Side-chain changes in a nanobody against a phage head-tail connector protein

The target is a phage gp6-like head-tail connector protein from Lactococcus.

Target sequence: MTLEEIKTWVDNKLSAFKLRMRIGSNAEDKNLRQMLTSSATTLIRLTGARDLDDPTLVSLIFDRARYEYNDALDEFVGNYHEEINMLYVQYGLEGDADDNKPETGQE

Starting nanobody, numbered sequentially along the chain: QVQLVESGGGLVRTGGSLRLSCAASGSSLSYLLFKWYRQAPGLQREWIATIRFSGRVEYASSVEGRFTGSRENEETVYLYLNNLEPEDTAVYYCEVEDFLREEYYWGQGTQVTVSS

Here is the predicted structure of the unmutated complex.
């Protein structure tokens, strides 16, 4: 996924994120977009996720951005490690199905 | 469950100052996010300040430079109101979010009245 695809997704999700955060003002929109972009980029790298419409990924991106907005980012991984690991396993297994690994010697 | 007690409101003259406080009690008090709002008669409730976990404070433009928020500890915050004008007359509310549960609690409010 390109950064431009992630930024487009962020623009589409900004209103939903603001509703969850109970933010009624537009004054912080630039900052919120940056936090969502950083969170999406980070979680894609950590999990190998390839589907920005995956509800678990969306929830994690929103949760990480919420932690960052409220100066609690240091606590995020510890509180969400099971969900992060679940995505990591899910997308790793999907990717590994097509690996061209050498066969072990059977002779 | 979180319970909130706001205090410090009262009647002051134009140019006066007040200190409002918001104290939370209950369980799980280490992850409380505090916001201050006010509501003047006949108007919608207005956000005025957010106090982050770090104690850093963000303000609405209408009060920036005159109001100062601070966090004393995990369960108590203050709002210092300086250079008060009659348009600052309102009921001032504290909102707290239990961050981990995403549950929200409001105090009953404290009345600030600024006379000319």

All structures and binding effects are predictions from a computer model of the interface, not measurements.

The first mutant carries p.Ser54Thr in CDR2 and p.Leu100Met in CDR3, and it ranks worse than the starting nanobody. Neither molecule is placed reliably on the target, so contacts cannot explain the difference. The starting sequence remains the working design.

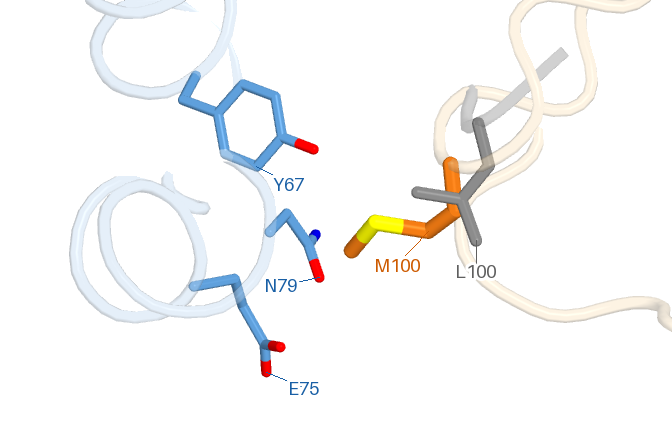
The p.Leu100Met change near target Tyr67, Glu75 and Asn79, with the old side chain gray, the new one orange and target residues blue. Only one of the repeated predictions is pictured each time, with dashes for its possible hydrogen bonds; a bond that most other predictions lack is treated as absent in the text.

With p.Phe53Arg in CDR2 and p.Tyr104Phe in CDR3, computed binding goes up sharply. A well-defined complex now appears. Binder Arg53 hydrogen-bonds to the backbone of target Asn70 and Asp71, while binder Phe104 rests against target Met21 and Arg22. Arginine plausibly suits this acidic stretch better than phenylalanine, although the two contributions cannot be separated. This mutant becomes the working design.

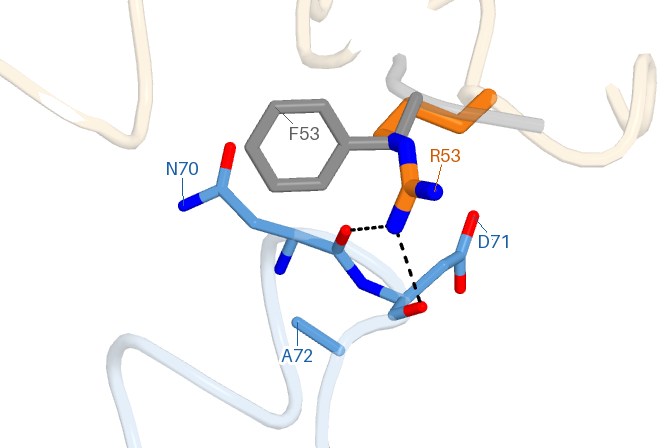
The p.Phe53Arg change with target Asn70, Asp71 and Ala72.

Combining p.Glu58Ser in CDR2 with p.Glu97Gln in CDR3 makes the modelled interaction much weaker. Binder Ser58 replaces an unfavorable approach to the like-charged target Glu28 with a hydrogen bond, but gives up the bond to target Asn31. Binder Glu97 forms a salt bridge with target Arg66 and a hydrogen bond to Asn70, whereas neutral Gln97 only grazes target Met21. Those losses may outweigh the relief of repulsion.

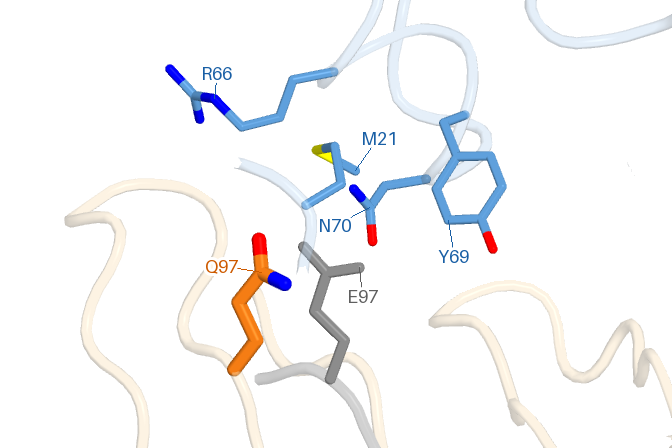
The p.Glu97Gln change with target Met21, Arg66, Tyr69 and Asn70.

The mutant bearing p.Arg52Pro in CDR2 and p.Phe104Leu is far inferior by the score. No dependable binding mode remains. In the working design, binder Arg52 hydrogen-bonds to the backbone of target Tyr69 and lies against Asp71. Proline cannot donate that bond, and leucine offers target Met21 and Arg22 less surface than phenylalanine.

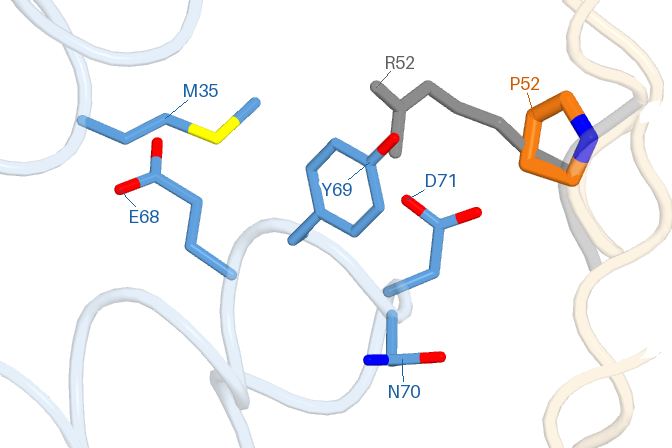
The p.Arg52Pro mutant overlaid on the earlier pose, with target Met35, Glu68, Tyr69, Asn70 and Asp71.

When p.Arg53Tyr accompanies p.Glu58Ser, computed binding goes down steeply. Binder Tyr53 merely brushes target Asn70, without arginine's hydrogen bonds. Binder Ser58 again bonds to target Glu28, but binder Lys35 loses its links to target Glu28 and Tyr69. The result is consistent with position 53 favoring a positive, flexible donor over an aromatic ring.

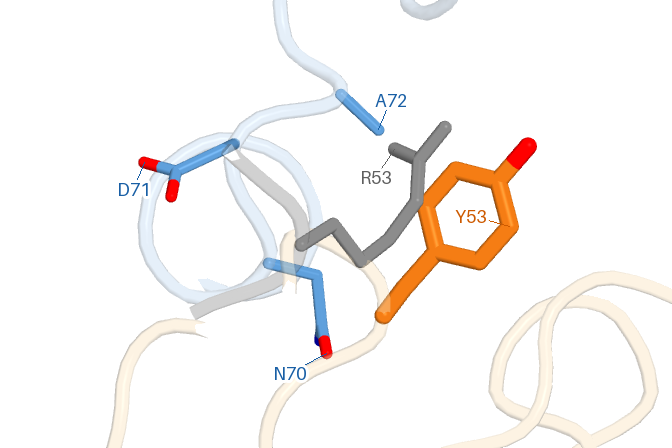
The p.Arg53Tyr change with target Asn70, Asp71 and Ala72.

Next, p.Ser54Arg with p.Phe99Leu in CDR3 ranks far worse. The placement of the nanobody becomes uncertain. Binder Ser54 bonds to target Asp71 through its backbone, which arginine could also do. Binder Phe99, however, lies against target Arg66, Tyr67, Asn70 and Ala72, a patch that the smaller leucine may cover poorly.

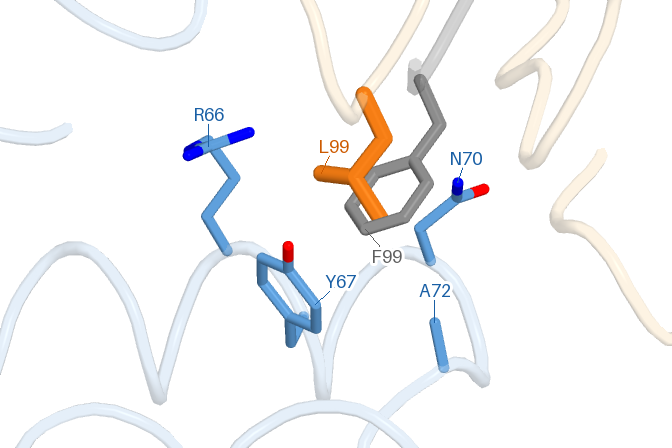
The p.Phe99Leu change with target Arg66, Tyr67, Asn70 and Ala72.

Pairing p.Leu33Met in CDR1 with p.Phe99Leu leaves the modelled interaction much weaker. Again the complex is unresolved. Binder Leu33 contacts target Tyr69 and Asn70 in the working design, and methionine may fit differently there, but the repeated removal of the ring at position 99 is the common factor.

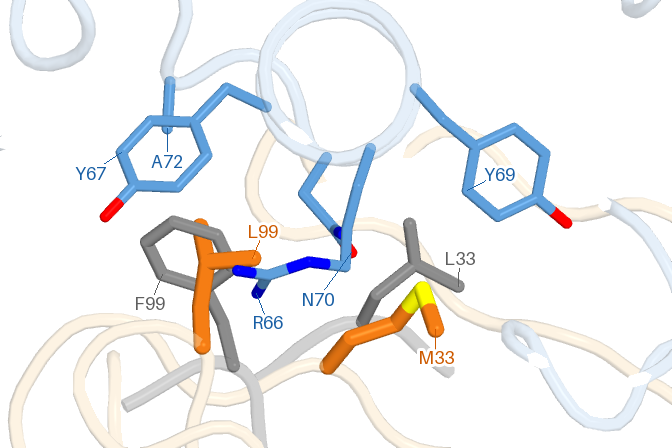
The p.Phe99Leu and p.Leu33Met changes with target Arg66, Tyr67, Tyr69, Asn70 and Ala72.

For p.Tyr31Val in CDR1 plus p.Phe99Pro, computed binding goes down by a wide margin. No clear pose emerges. Valine cannot reproduce the hydrogen bond from binder Tyr31 to target Glu75. Proline removes the aromatic ring at position 99 and may also distort the backbone that bonds to target Arg66.

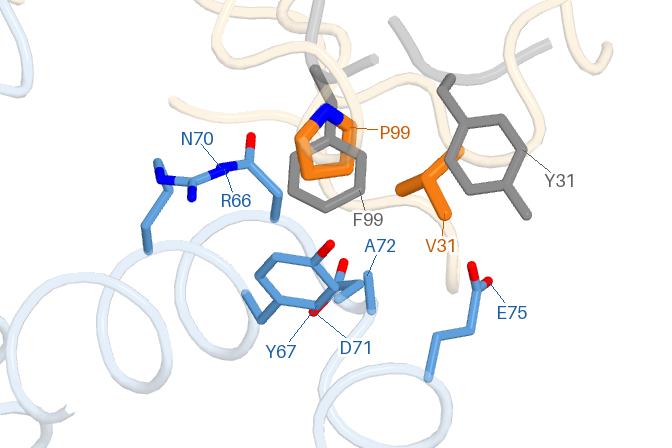
The p.Phe99Pro and p.Tyr31Val changes with target Arg66, Tyr67, Asn70, Asp71, Ala72 and Glu75.

The changes p.Tyr31Phe and p.Phe104Tyr together are greatly inferior by the score. Binder Phe31 lies against target Ala72 and Glu75 but lacks the hydroxyl that bonds to Glu75. Binder Tyr104 keeps contact with target Arg22 and loses Met21, perhaps because a polar ring suits methionine less well. Binder Lys35 also parts from target Glu28 and Tyr69, suggesting a wider shift.

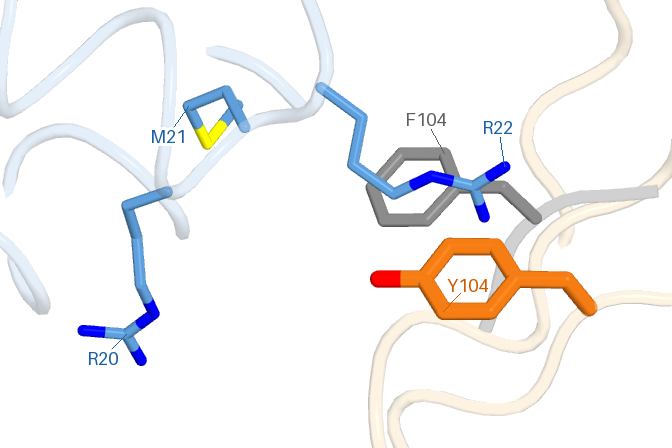
The p.Phe104Tyr change with target Arg20, Met21 and Arg22.

A mutant with p.Glu102Val in CDR3 and p.Phe104Tyr ranks much worse. It has no trustworthy pose. Binder Glu102 forms salt bridges with target Arg20 and Arg66, which valine cannot do, and the returning tyrosine at position 104 may add to the cost.

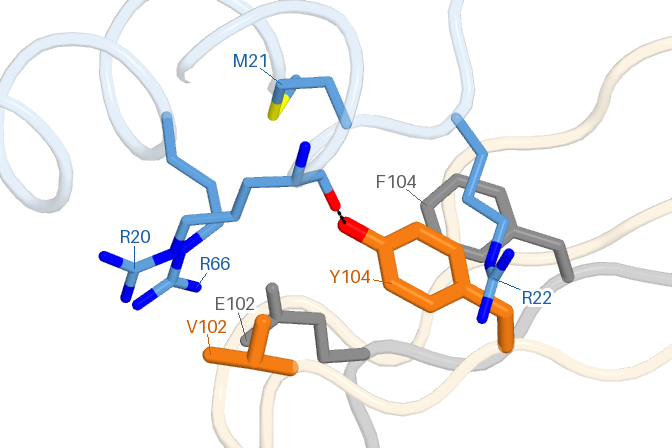
The p.Phe104Tyr and p.Glu102Val changes with target Arg20, Met21, Arg22 and Arg66.

With p.Thr50Ile and p.Ser54Arg, both in CDR2, the modelled interaction gets stronger. Binder position 50 trades a hydrogen bond to target Glu28 for packing against Tyr69. Binder Arg54 keeps the backbone bond to target Asp71, leans on that residue and adds a salt bridge to Asp74. Binder Glu58 also no longer crowds target Glu28. Both changes enter the working design, and the earlier decline with Arg54 now seems more likely to reflect its partner, p.Phe99Leu.

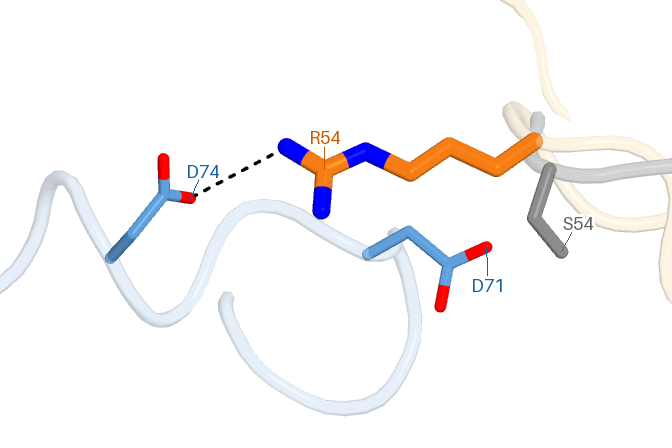
The p.Ser54Arg change with target Asp71 and Asp74.

Introducing p.Tyr31Gly and p.Leu33Pro into CDR1 sends computed binding far down. Binder Gly31 gives up target Glu75 and scarcely reaches Asp71, while binder Pro33 contacts target Asn70 and Asp71 instead of Tyr69 and Asn70. Binder Arg53 and Arg54 both lose hydrogen bonds, so altered CDR1 geometry may disturb the neighboring loop.

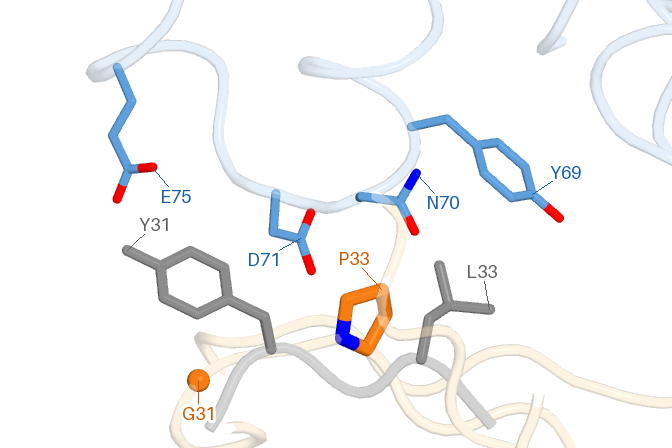
The p.Leu33Pro and p.Tyr31Gly changes with target Tyr69, Asn70, Asp71 and Glu75.

The combination of p.Arg53Tyr and p.Phe99Met ranks far worse. The binding mode becomes indeterminate. It removes both the binder arginine that bonds to target Asn70 and Asp71 and the ring that covers the patch around target Tyr67. Flexible methionine may be a poor substitute for a flat aromatic surface.

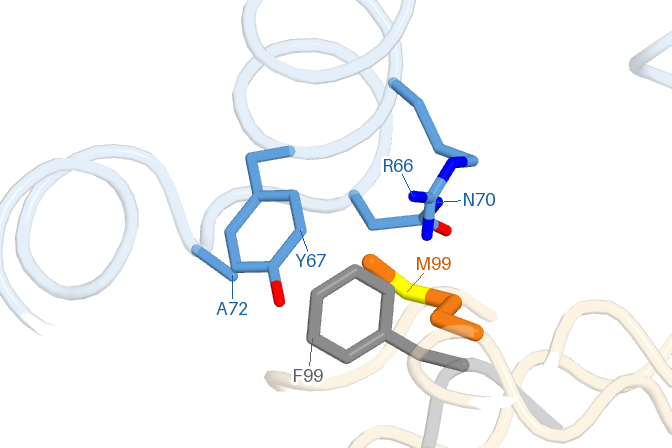
The p.Phe99Met change with target Arg66, Tyr67, Asn70 and Ala72.

Under p.Arg54Ser and p.Glu102Met, the modelled interaction gets much weaker. No convincing complex forms. Neutral side chains replace the binder's charged partners for target Asp74, Arg20 and Arg66. Because an earlier working design has a defined pose with Ser54, the loss of Glu102 is the likelier cause.

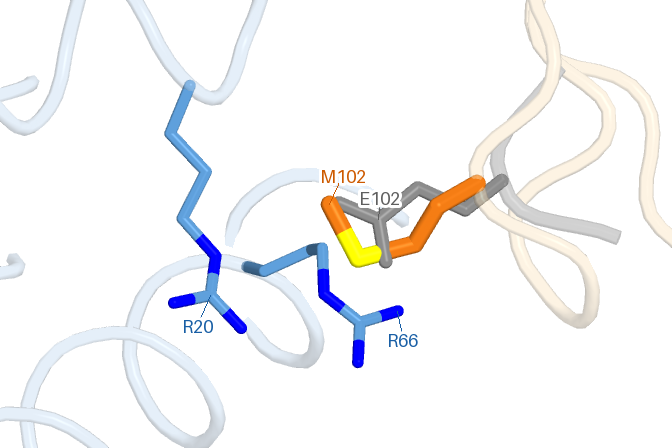
The p.Glu102Met change with target Arg20 and Arg66.

The mutant with p.Arg54Lys and p.Glu58Thr is far inferior by the score. Its pose is unreliable. Lysine keeps the positive charge but may not reproduce arginine's fit against target Asp71 and Asp74, and threonine may lose the bond from binder Glu58 to target Asn31. These contacts do not readily explain so large a decline.

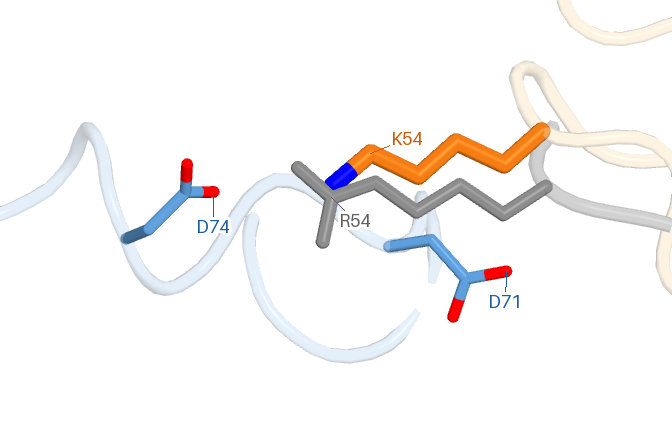
The p.Arg54Lys change with target Asp71 and Asp74.

Computed binding goes up with p.Leu33Thr and p.Phe99Trp. Binder Thr33 exchanges leucine's packing on target Tyr69 and Asn70 for a hydrogen bond to Asn70. Binder Trp99 retains the backbone bond to target Arg66 and covers Tyr67, Asn70 and Ala72, consistent with an aromatic preference here. Binder Tyr31 releases target Glu75, and binder Arg53 loses its bond to target Asn70 but gains salt bridges to Asp74 and Glu75. Neither change can be credited alone, and both join the working design.

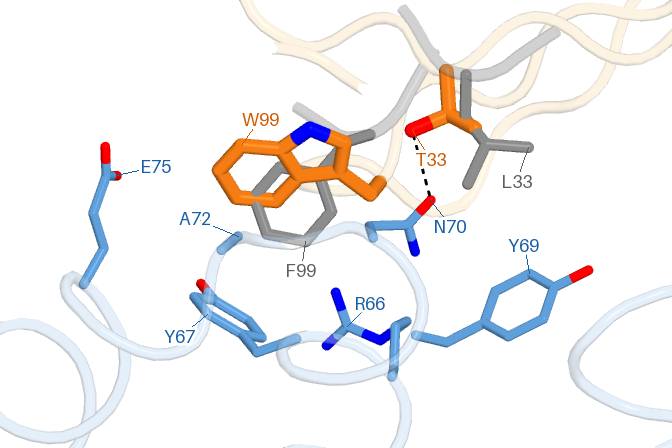
The p.Phe99Trp and p.Leu33Thr changes with target Arg66, Tyr67, Tyr69, Asn70, Ala72 and Glu75.

With p.Glu97Ile and p.Trp99Leu, the mutant ranks much worse. The nanobody adopts a different pose. Binder Ile97 leaves target Asn70 for Leu46 and Tyr88, and binder Leu99 meets target Val77, His81 and Ile84. The aliphatic pair apparently favors a more hydrophobic surface, which does not compensate for the original site.

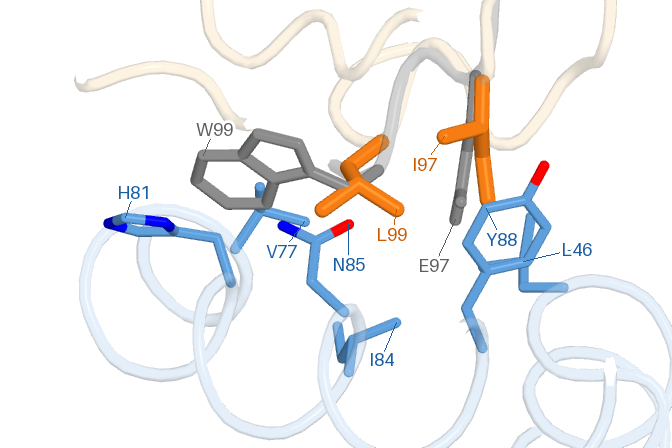
The p.Trp99Leu and p.Glu97Ile changes, with the old binder overlaid on the new pose, near target Leu46, Val77, His81, Ile84, Asn85 and Tyr88.

The pair p.Glu58Ser and p.Glu97Asn leaves computed binding about the same. Binder Ser58 escapes the repulsion from target Glu28 but makes no lasting contact, and binder Asn97 only grazes target Asn70 where glutamate forms a hydrogen bond. The effects may cancel. Glu97 no longer bridges to target Arg66 in this background, which may explain why replacing it costs less than before. The working design is retained.

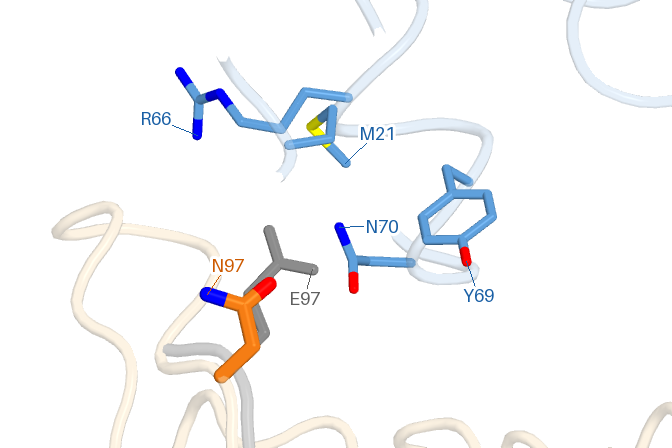
The p.Glu97Asn change with target Met21, Arg66, Tyr69 and Asn70.

The best design overall carries p.Leu33Thr, p.Thr50Ile, p.Phe53Arg, p.Ser54Arg, p.Phe99Trp and p.Tyr104Phe. It ranks far better than the start, and its interface is predicted with confidence.

Final sequence: QVQLVESGGGLVRTGGSLRLSCAASGSSLSYLTFKWYRQAPGLQREWIAIIRRRGRVEYASSVEGRFTGSRENEETVYLYLNNLEPEDTAVYYCEVEDWLREEFYWGQGTQVTVSS

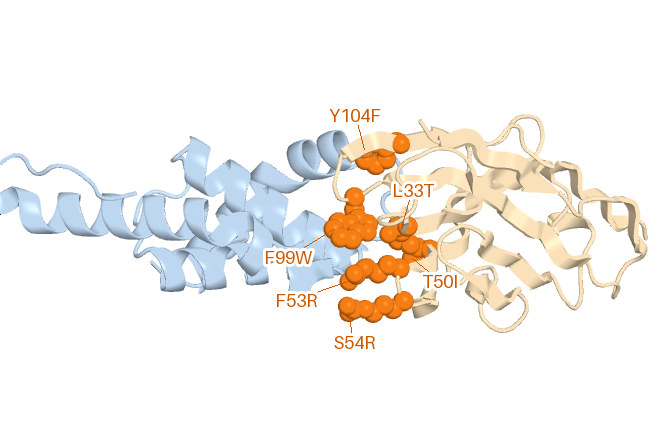
The final complex, with the target pale blue, the binder pale orange and side chains that differ from the start shown as orange spheres.

The predictions favor a binder that matches two charged regions of the target and covers the surface between them. Arginines at binder positions 52, 53, 54 and 56 engage the acidic region of target Asp71, Asp74 and Glu75, while binder Glu102 pairs with target Arg20 and Arg66. Between them, an aromatic ring at binder position 99, tryptophan in the best design, covers target Tyr67, Asn70 and Ala72. Binder Thr33 and Glu97 hydrogen-bond to target Asn70, and binder Lys35 and Ile50 lie against target Tyr69. At the edges, binder Phe104 meets target Met21 and Arg22, and framework Trp47 meets target Ala27 and Glu28.

The predictions disfavor nonaromatic residues at binder position 99, aromatic ones at 53, uncharged ones at 102, and proline at 33 or 52. Every mutant that replaces Tyr31 or Phe104 also ranks far worse. Since all changes are tested in pairs, these preferences are inferences, firmest where several mutants agree.